Side-chain replacements in a minibinder designed against DprA

The target was DNA-processing protein DprA from a Vulcanimicrobiota bacterium.

Target sequence: MTLGVEKLFIRGELPSGGVAIIGSRTPPPSAARFAYSLASRLREPVIAGLALGIDAAAHRGSMVAGMPTVAFVGYGFGCTFPPEHAALEEAIVVSGGAIATLYPPETAVSDSALIERDRLQAEFARAVVLVCSEPNGGAMHTMRFASELGKPRFAVAPPAGSEDVAAWGGNRICIEEGATPLPFDVDAALAALSGSL

Starting binder sequence: MKYYEVVSPELIEELKEMLRKLKEAAKGLDYDPAFSVRPVKDEDGNEVLLIGAFIIDKDKDKVYFGTVLADDSPEAIEEVKELMKKFLKEV

The two are predicted to dock like this:
Amino acid sequence: MTLGVEKLFIRGELPSGGVAIIGSRTPPPSAARFAYSLASRLREPVIAGLALGIDAAAHRGSMVAGMPTVAFVGYGFGCTFPPEHAALEEAIVVSGGAIATLYPPETAVSDSALIERDRLQAEFARAVVLVCSEPNGGAMHTMRFASELGKPRFAVAPPAGSEDVAAWGGNRICIEEGATPLPFDVDAALAALSGSL
Amino acid sequence: MKYYEVVSPELIEELKEMLRKLKEAAKGLDYDPAFSVRPVKDEDGNEVLLIGAFIIDKDKDKVYFGTVLADDSPEAIEEVKELMKKFLKEV
Repeated sequence: MTLGVEKLFIRGELPSGGVAIIGSRTPPPSAARFAYSLASRLREPVIAGLALGIDAAAHRGSMVAGMPTVAFVGYGFGCTFPPEHAALEEAIVVSGGAIATLYPPETAVSDSALIERDRLQAEFARAVVLVCSEPNGGAMHTMRFASELGKPRFAVAPPAGSEDVAAWGGNRICIEEGATPLPFDVDAALAALSGSL
Repeated sequence: MKYYEVVSPELIEELKEMLRKLKEAAKGLDYDPAFSVRPVKDEDGNEVLLIGAFIIDKDKDKVYFGTVLADDSPEAIEEVKELMKKFLKEV
């Protein structure tokens, strides 16, 4: 266990680490496709939280790449959240990845559990990539934990003309606070990730 | 026939049925196929291969998959991979 003194419940095979790819639960479609495409070409385990939007796109991309993907979740086994991801949860395990949680079986999701899970993602990851987020989006917790832990942080550079678009506001904040900007282009982003790590 | 002596007819039929169901479920999707082959232990503790076939939507949050168990011979692995590639091939 690379995580505190708490017991970790695991389905599947937990790799030794990886890259967290996180973001909005309601991304612009171009951001979701970027997360999918980036993950499909990343040669490292992808870490996310099984949430809607960016998390799901990153998990799906990692499976296309043939890489194990890890979901840290804020519920105990038997209480899949969101319920729409029951198939994705199982597919992650079948493909050789893992579902990991601090909570015993049959524990329902809660907001505090989701925040605690975000800390686990940052602790387990060797780097964190924010694809897109509003300023107050949940992915911002993971970016703050990563900063506190001294983990490399990356955020996709907002597209030109998006200065007033809320979906990218969290990215602007993280970059202003020292996260490394990634180009909104998969080839360039992969090159930037390789050069920083 | 030497090529098919490594892989049982029962496994081949099971794979074909699984793949047929996956293609039907995926009708109309814009997807990427994927597959995995991993060693696992069966109920008796024997080492076998877990073969997973996946249909992964490129945009929507949809994934369909199925699994079968196979003997872990190198020839069986390659035969299964080729069958899955042919059946799931998208051009």

All structures and changes in binding described here were predicted by computation, and none was observed experimentally.

Given R20K, S36A and D57P, the first mutant was expected to fall far short of the baseline, the starting design, in binding the target. Binder Arg20, in the second helix, had made no lasting target contact, and Ser36, in the first strand, had only grazed target Val94 and Ser95. Binder Asp57, in the second strand, had hydrogen-bonded through its backbone to target Arg60. The mutant could not be placed reliably on the target, and the loss could not be assigned to any one replacement.

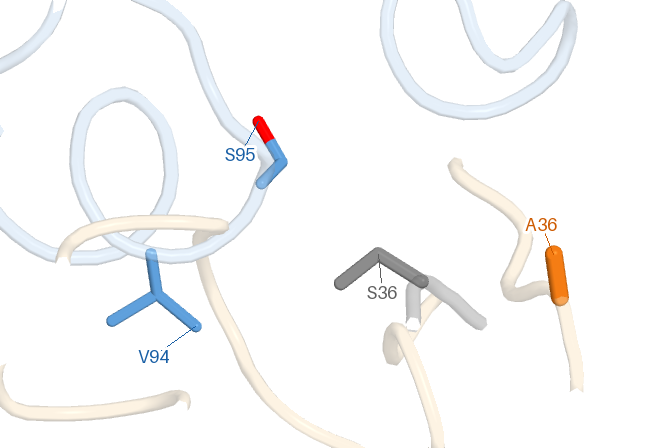
S36A near target Val94 and Ser95, with the mutant laid onto the earlier pose, the old side chain in gray, the new one in orange and target residues in blue. In every panel, a dashed line is a polar contact in that particular model; the discussion ignores those that don't recur across predictions.

With R38Q in place, predicted binding fell sharply. Binder Arg38, in the first strand, had hydrogen-bonded to the backbone of target Val94 and rested against Gly96, where a target helix gives way to a loop. The mutant had no dependable bound position. Arginine's long, positive side chain suits the exposed carbonyls at a helix end, and the shorter, neutral glutamine was presumably a poor substitute.

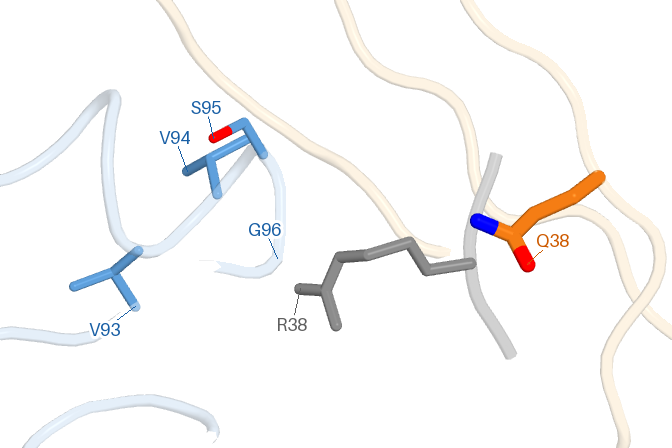
R38Q overlaid on the earlier pose, with target Val93, Val94, Ser95 and Gly96.

The pair I56A and D57N was judged highly unfavorable for predicted binding. Binder Ile56, in the second strand, had packed against target Tyr36, Arg60, Met63 and Val64, next to the backbone bond from Asp57 to target Arg60. No trustworthy complex emerged. Alanine would leave much of this largely nonpolar patch uncovered, a plausible cause, although its effect was not separated from that of D57N.

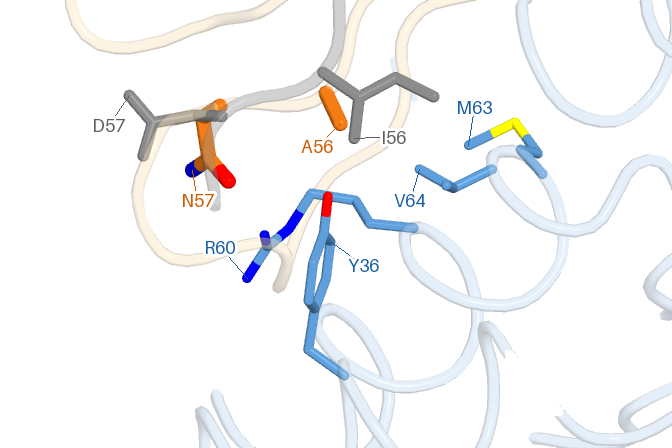
I56A and D57N overlaid on the earlier pose, with target Tyr36, Arg60, Met63 and Val64.

For V63F, the computed affinity showed a large decline from the baseline. Binder Val63, in the third strand, had sat against target Ala87, Leu88 and Ala91. The phenylalanine kept Ala91 but exchanged the others for target Arg60 and Met63. Elsewhere, binder Ala34 gained target Val64 and binder Phe65 gained target Ala87, while binder Lys58 lost target Tyr36. The ring was probably too bulky for the valine's site and shifted the surrounding fit.

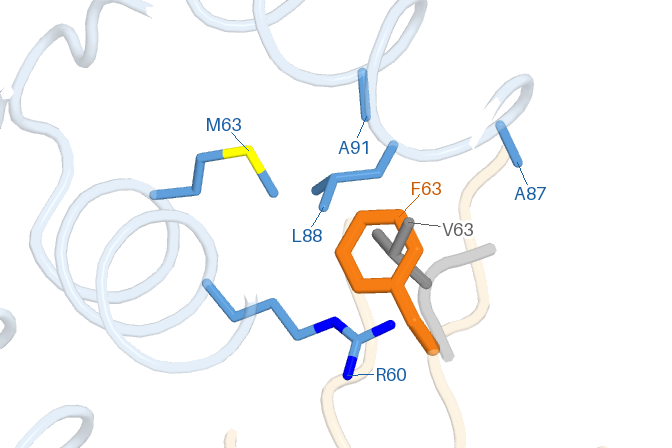
V63F with target Arg60, Met63, Ala87, Leu88 and Ala91.

The F65L mutant's predicted affinity sank far below the baseline. Binder Phe65, in the third strand, had lain against Glu90, Ala91 and Val94 on a target helix, and leucine touched the same residues. The contacts therefore did not explain the loss, though a short, branched side chain may have covered this surface less well.

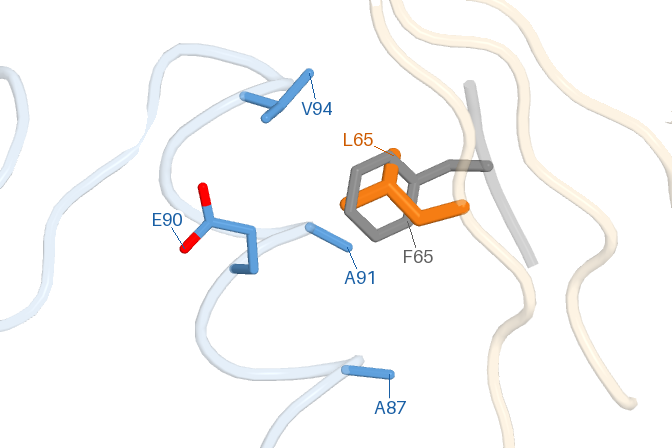
F65L with target Ala87, Glu90, Ala91 and Val94.

Given D32S and T67I, the mutant was expected to bind far less well than the baseline. Binder Asp32, in the first strand, had hydrogen-bonded to target Tyr36 and touched Val64, while binder Thr67, in the third strand, had packed against target Val94. The binding arrangement became uncertain. Serine may have been too short to reach the tyrosine, or isoleucine may have crowded the valine.

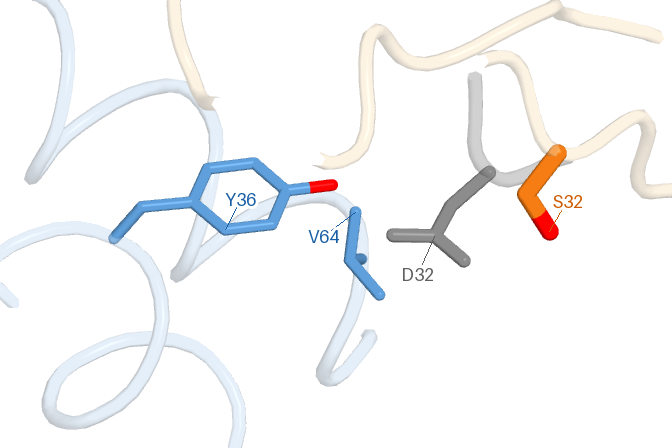
D32S overlaid on the earlier pose, with target Tyr36 and Val64.

With D32Y and F65Y in place, modelled binding dropped steeply, and no convincing complex was obtained. The first replacement put a large ring in place of the carboxylate bonded to target Tyr36. The second added a hydroxyl to the ring lying against target Glu90, Ala91 and Val94. Crowding or an unsatisfied polar group could have been responsible, but neither replacement was examined alone.

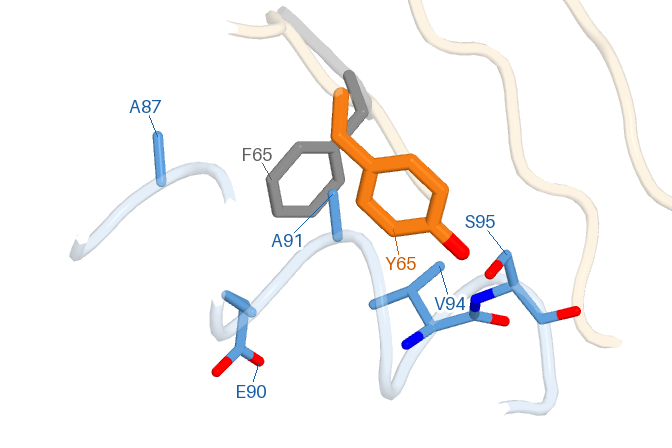
F65Y overlaid on the earlier pose, with target Ala87, Glu90, Ala91, Val94 and Ser95.

R38L with K62E was rated a heavy loss for predicted binding, and the mutant found no reliable position on the target. A leucine side chain cannot supply the hydrogen bond that binder Arg38 had made to the target backbone, so the result was consistent with R38Q. Binder Lys62, in the third strand, had only brushed target Arg60, but its charge reversal may also have contributed.

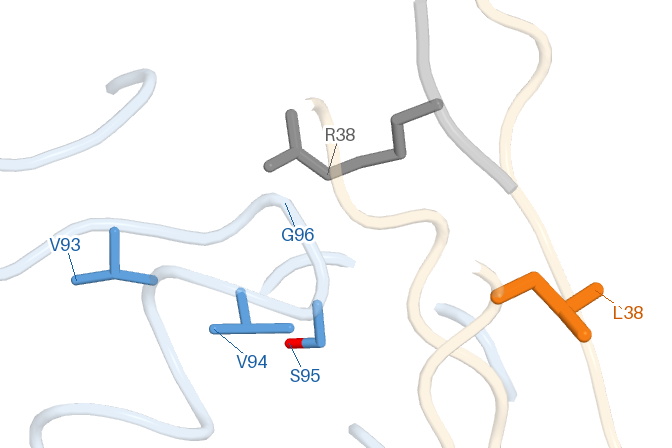
R38L overlaid on the earlier pose, with target Val93, Val94, Ser95 and Gly96.

For D57E, the computed affinity showed an improvement over the baseline. Binder Glu57 kept the backbone hydrogen bond to target Arg60, and binder Phe54 gained contact with target Met63. Because the longer side chain found no new partner, the benefit was perhaps indirect, through a small adjustment of the second strand. This mutant became the baseline.

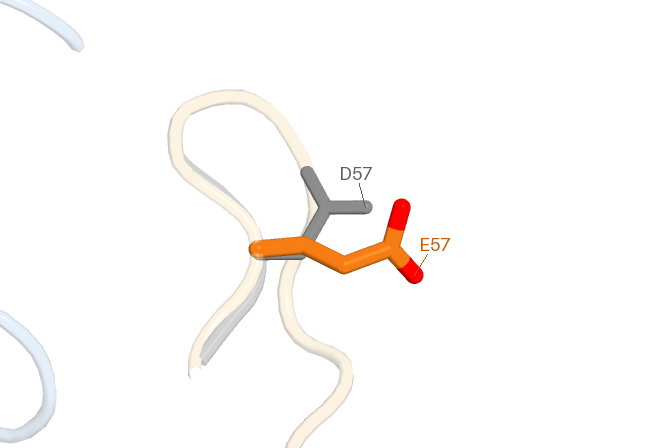
D57E, with no target residue near enough to be drawn.

The predicted affinity of the mutant carrying R38V and F54R lay far below the new baseline. Binder Arg38 had been bonded to the backbone of target Val93 and Val94, and binder Phe54, in the second strand, had covered target Met63, Ala91, Val94 and Ser95. No credible bound arrangement remained. Valine removed a hydrogen-bond donor and arginine brought charge to a mostly nonpolar surface, and either might have sufficed.

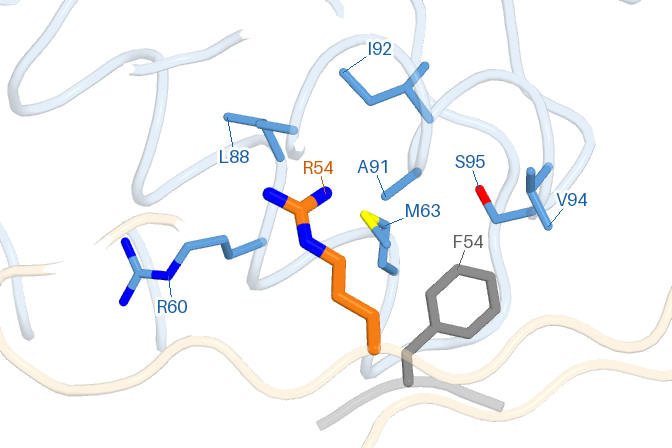
F54R overlaid on the earlier pose, with target Arg60, Met63, Leu88, Ala91, Ile92, Val94 and Ser95.

Given K60E, the mutant was expected to roughly equal the baseline in binding. Binder residue 60, in the loop between the second and third strands, hydrogen-bonded to target Arg60 through its backbone both before and after, which probably explained why reversing its charge mattered little. Binder Ser36 gained a bond to the backbone of target Val94, without evident benefit. The baseline was unchanged.

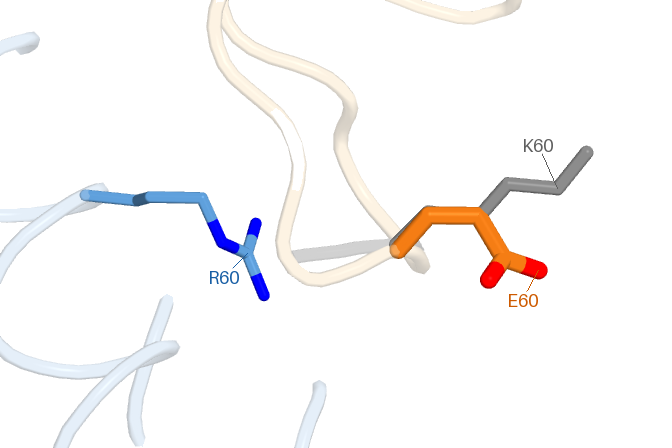
K60E with target Arg60.

With S36A, E57P and K60E in place, predicted binding rose, and this mutant became the baseline. Binder Ala36 packed against target Ser95 as the serine had, and binder Pro57 and Glu60 kept their backbone bonds to target Arg60. Binder Lys58 gained contact with target Arg33, while binder Asp61 lost its contact with target Ala56 and its salt bridge to Arg60. Proline can still accept a hydrogen bond at its carbonyl and may have stiffened the entry to the loop, but no replacement could be credited individually. Ala36 and Pro57 had also been present in the first mutant, which differed from this one only in carrying R20K and lacking K60E, so their effect evidently depended on context.

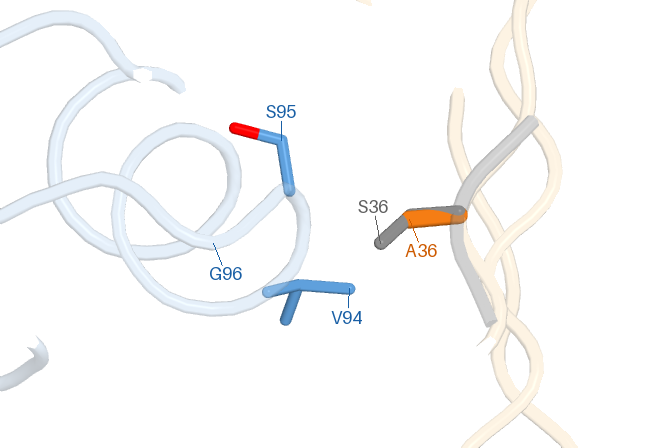
S36A with target Val94, Ser95 and Gly96.

P74K with F87L was judged favorable for predicted binding, and both were carried forward. These positions lay in the binder's third helix and made no persistent target contact before or after. Binder Arg38 even lost its bond to target Val94 and its contact with Gly96, although it remained bonded to the backbone of Val93. The contacts did not account for the gain, which may have arisen within the binder's own fold.

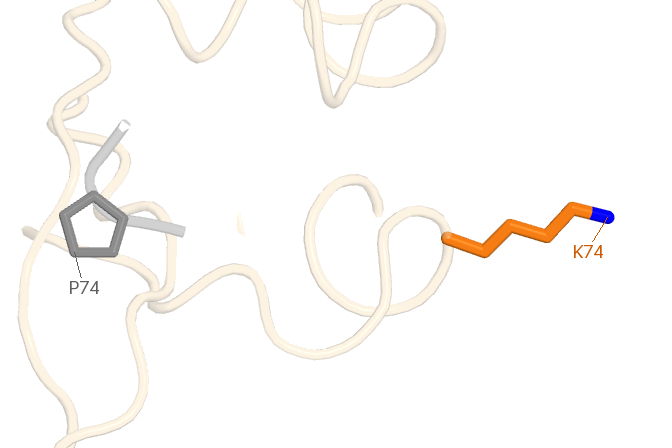
P74K, with the previous binder laid onto the new pose and no target residue near enough to be drawn.

For D59N with F65M, the computed affinity showed no real departure from the baseline, and neither was retained. In the binder's loop, Asn59 made a hydrogen bond to target Arg33 where the aspartate had formed a salt bridge. Binder Met65 kept target Glu90, Ala91 and Val94 but lost Ala87, and binder Val63 exchanged target Leu88 for Arg60. The longer, flexible methionine may have mimicked phenylalanine better than leucine did, although the two replacements could also have offset each other.

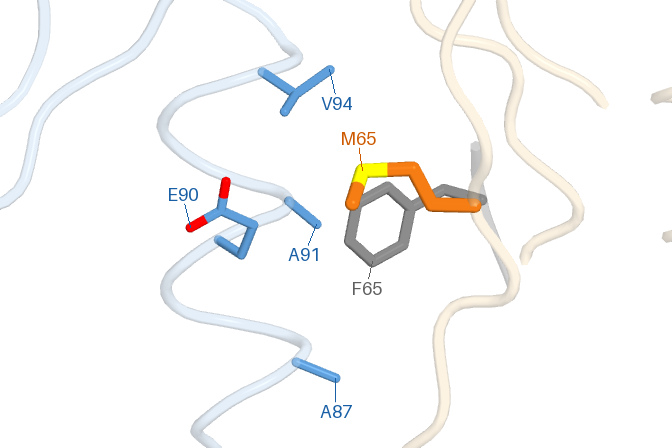
F65M with target Ala87, Glu90, Ala91 and Val94.

The K62D mutant's predicted affinity fell below the baseline, and the replacement was not kept. Binder Asp62, like the lysine, made only glancing contact with target Arg60. Binder Asp61 recovered target Ala56 and its salt bridge to Arg60, but binder Lys58 lost a backbone bond to that arginine. Another negative charge beside binder Asp59, Glu60 and Asp61 may have distorted the loop, and aspartate is also poorly suited to strands.

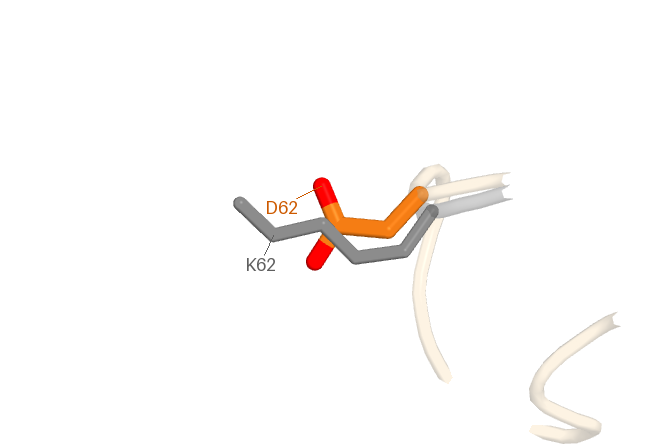
K62D, with no target residue near enough to be drawn.

The best design overall carried S36A, D57P, K60E, P74K and F87L. It was predicted to bind far better than the starting design, with a confidently modelled interface.

Final binder sequence: MKYYEVVSPELIEELKEMLRKLKEAAKGLDYDPAFAVRPVKDEDGNEVLLIGAFIIPKDEDKVYFGTVLADDSKEAIEEVKELMKKLLKEV

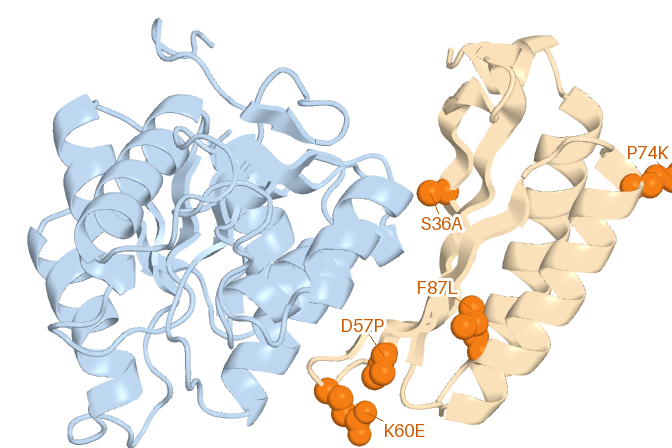
The final complex, with the target in pale blue, the binder in pale orange and side chains that differ from the start as orange spheres.

Overall, the predictions favored a binder that laid nonpolar strand residues across the target's helices. Binder Ile56 covered target Tyr36, Arg60, Met63 and Val64, and a compact Val63 fitted against target Leu88 and Ala91. Binder Phe54, Phe65 and Thr67 gathered around target Val94, with a small residue at binder position 36 against target Ser95. Around this core, the favored polar contacts ran from binder Arg38 to the backbone at the target helix end, from Asp32 to target Tyr36, from Asp59 to target Arg33 and from Asp61 to target His85. Target Arg60 was held by the backbone of binder residues 57, 58 and 60, and positions 57 and 60 accepted quite different side chains.

The predictions argued against glutamine at binder position 38, phenylalanine at 63, leucine at 65 and aspartate at 62. They also disfavored combinations that removed Arg38, Asp32, Phe54 or Ile56, though these could not be traced to single residues. Every predicted gain left the main nonpolar side chains intact and came from changes at the margins of the interface or away from it.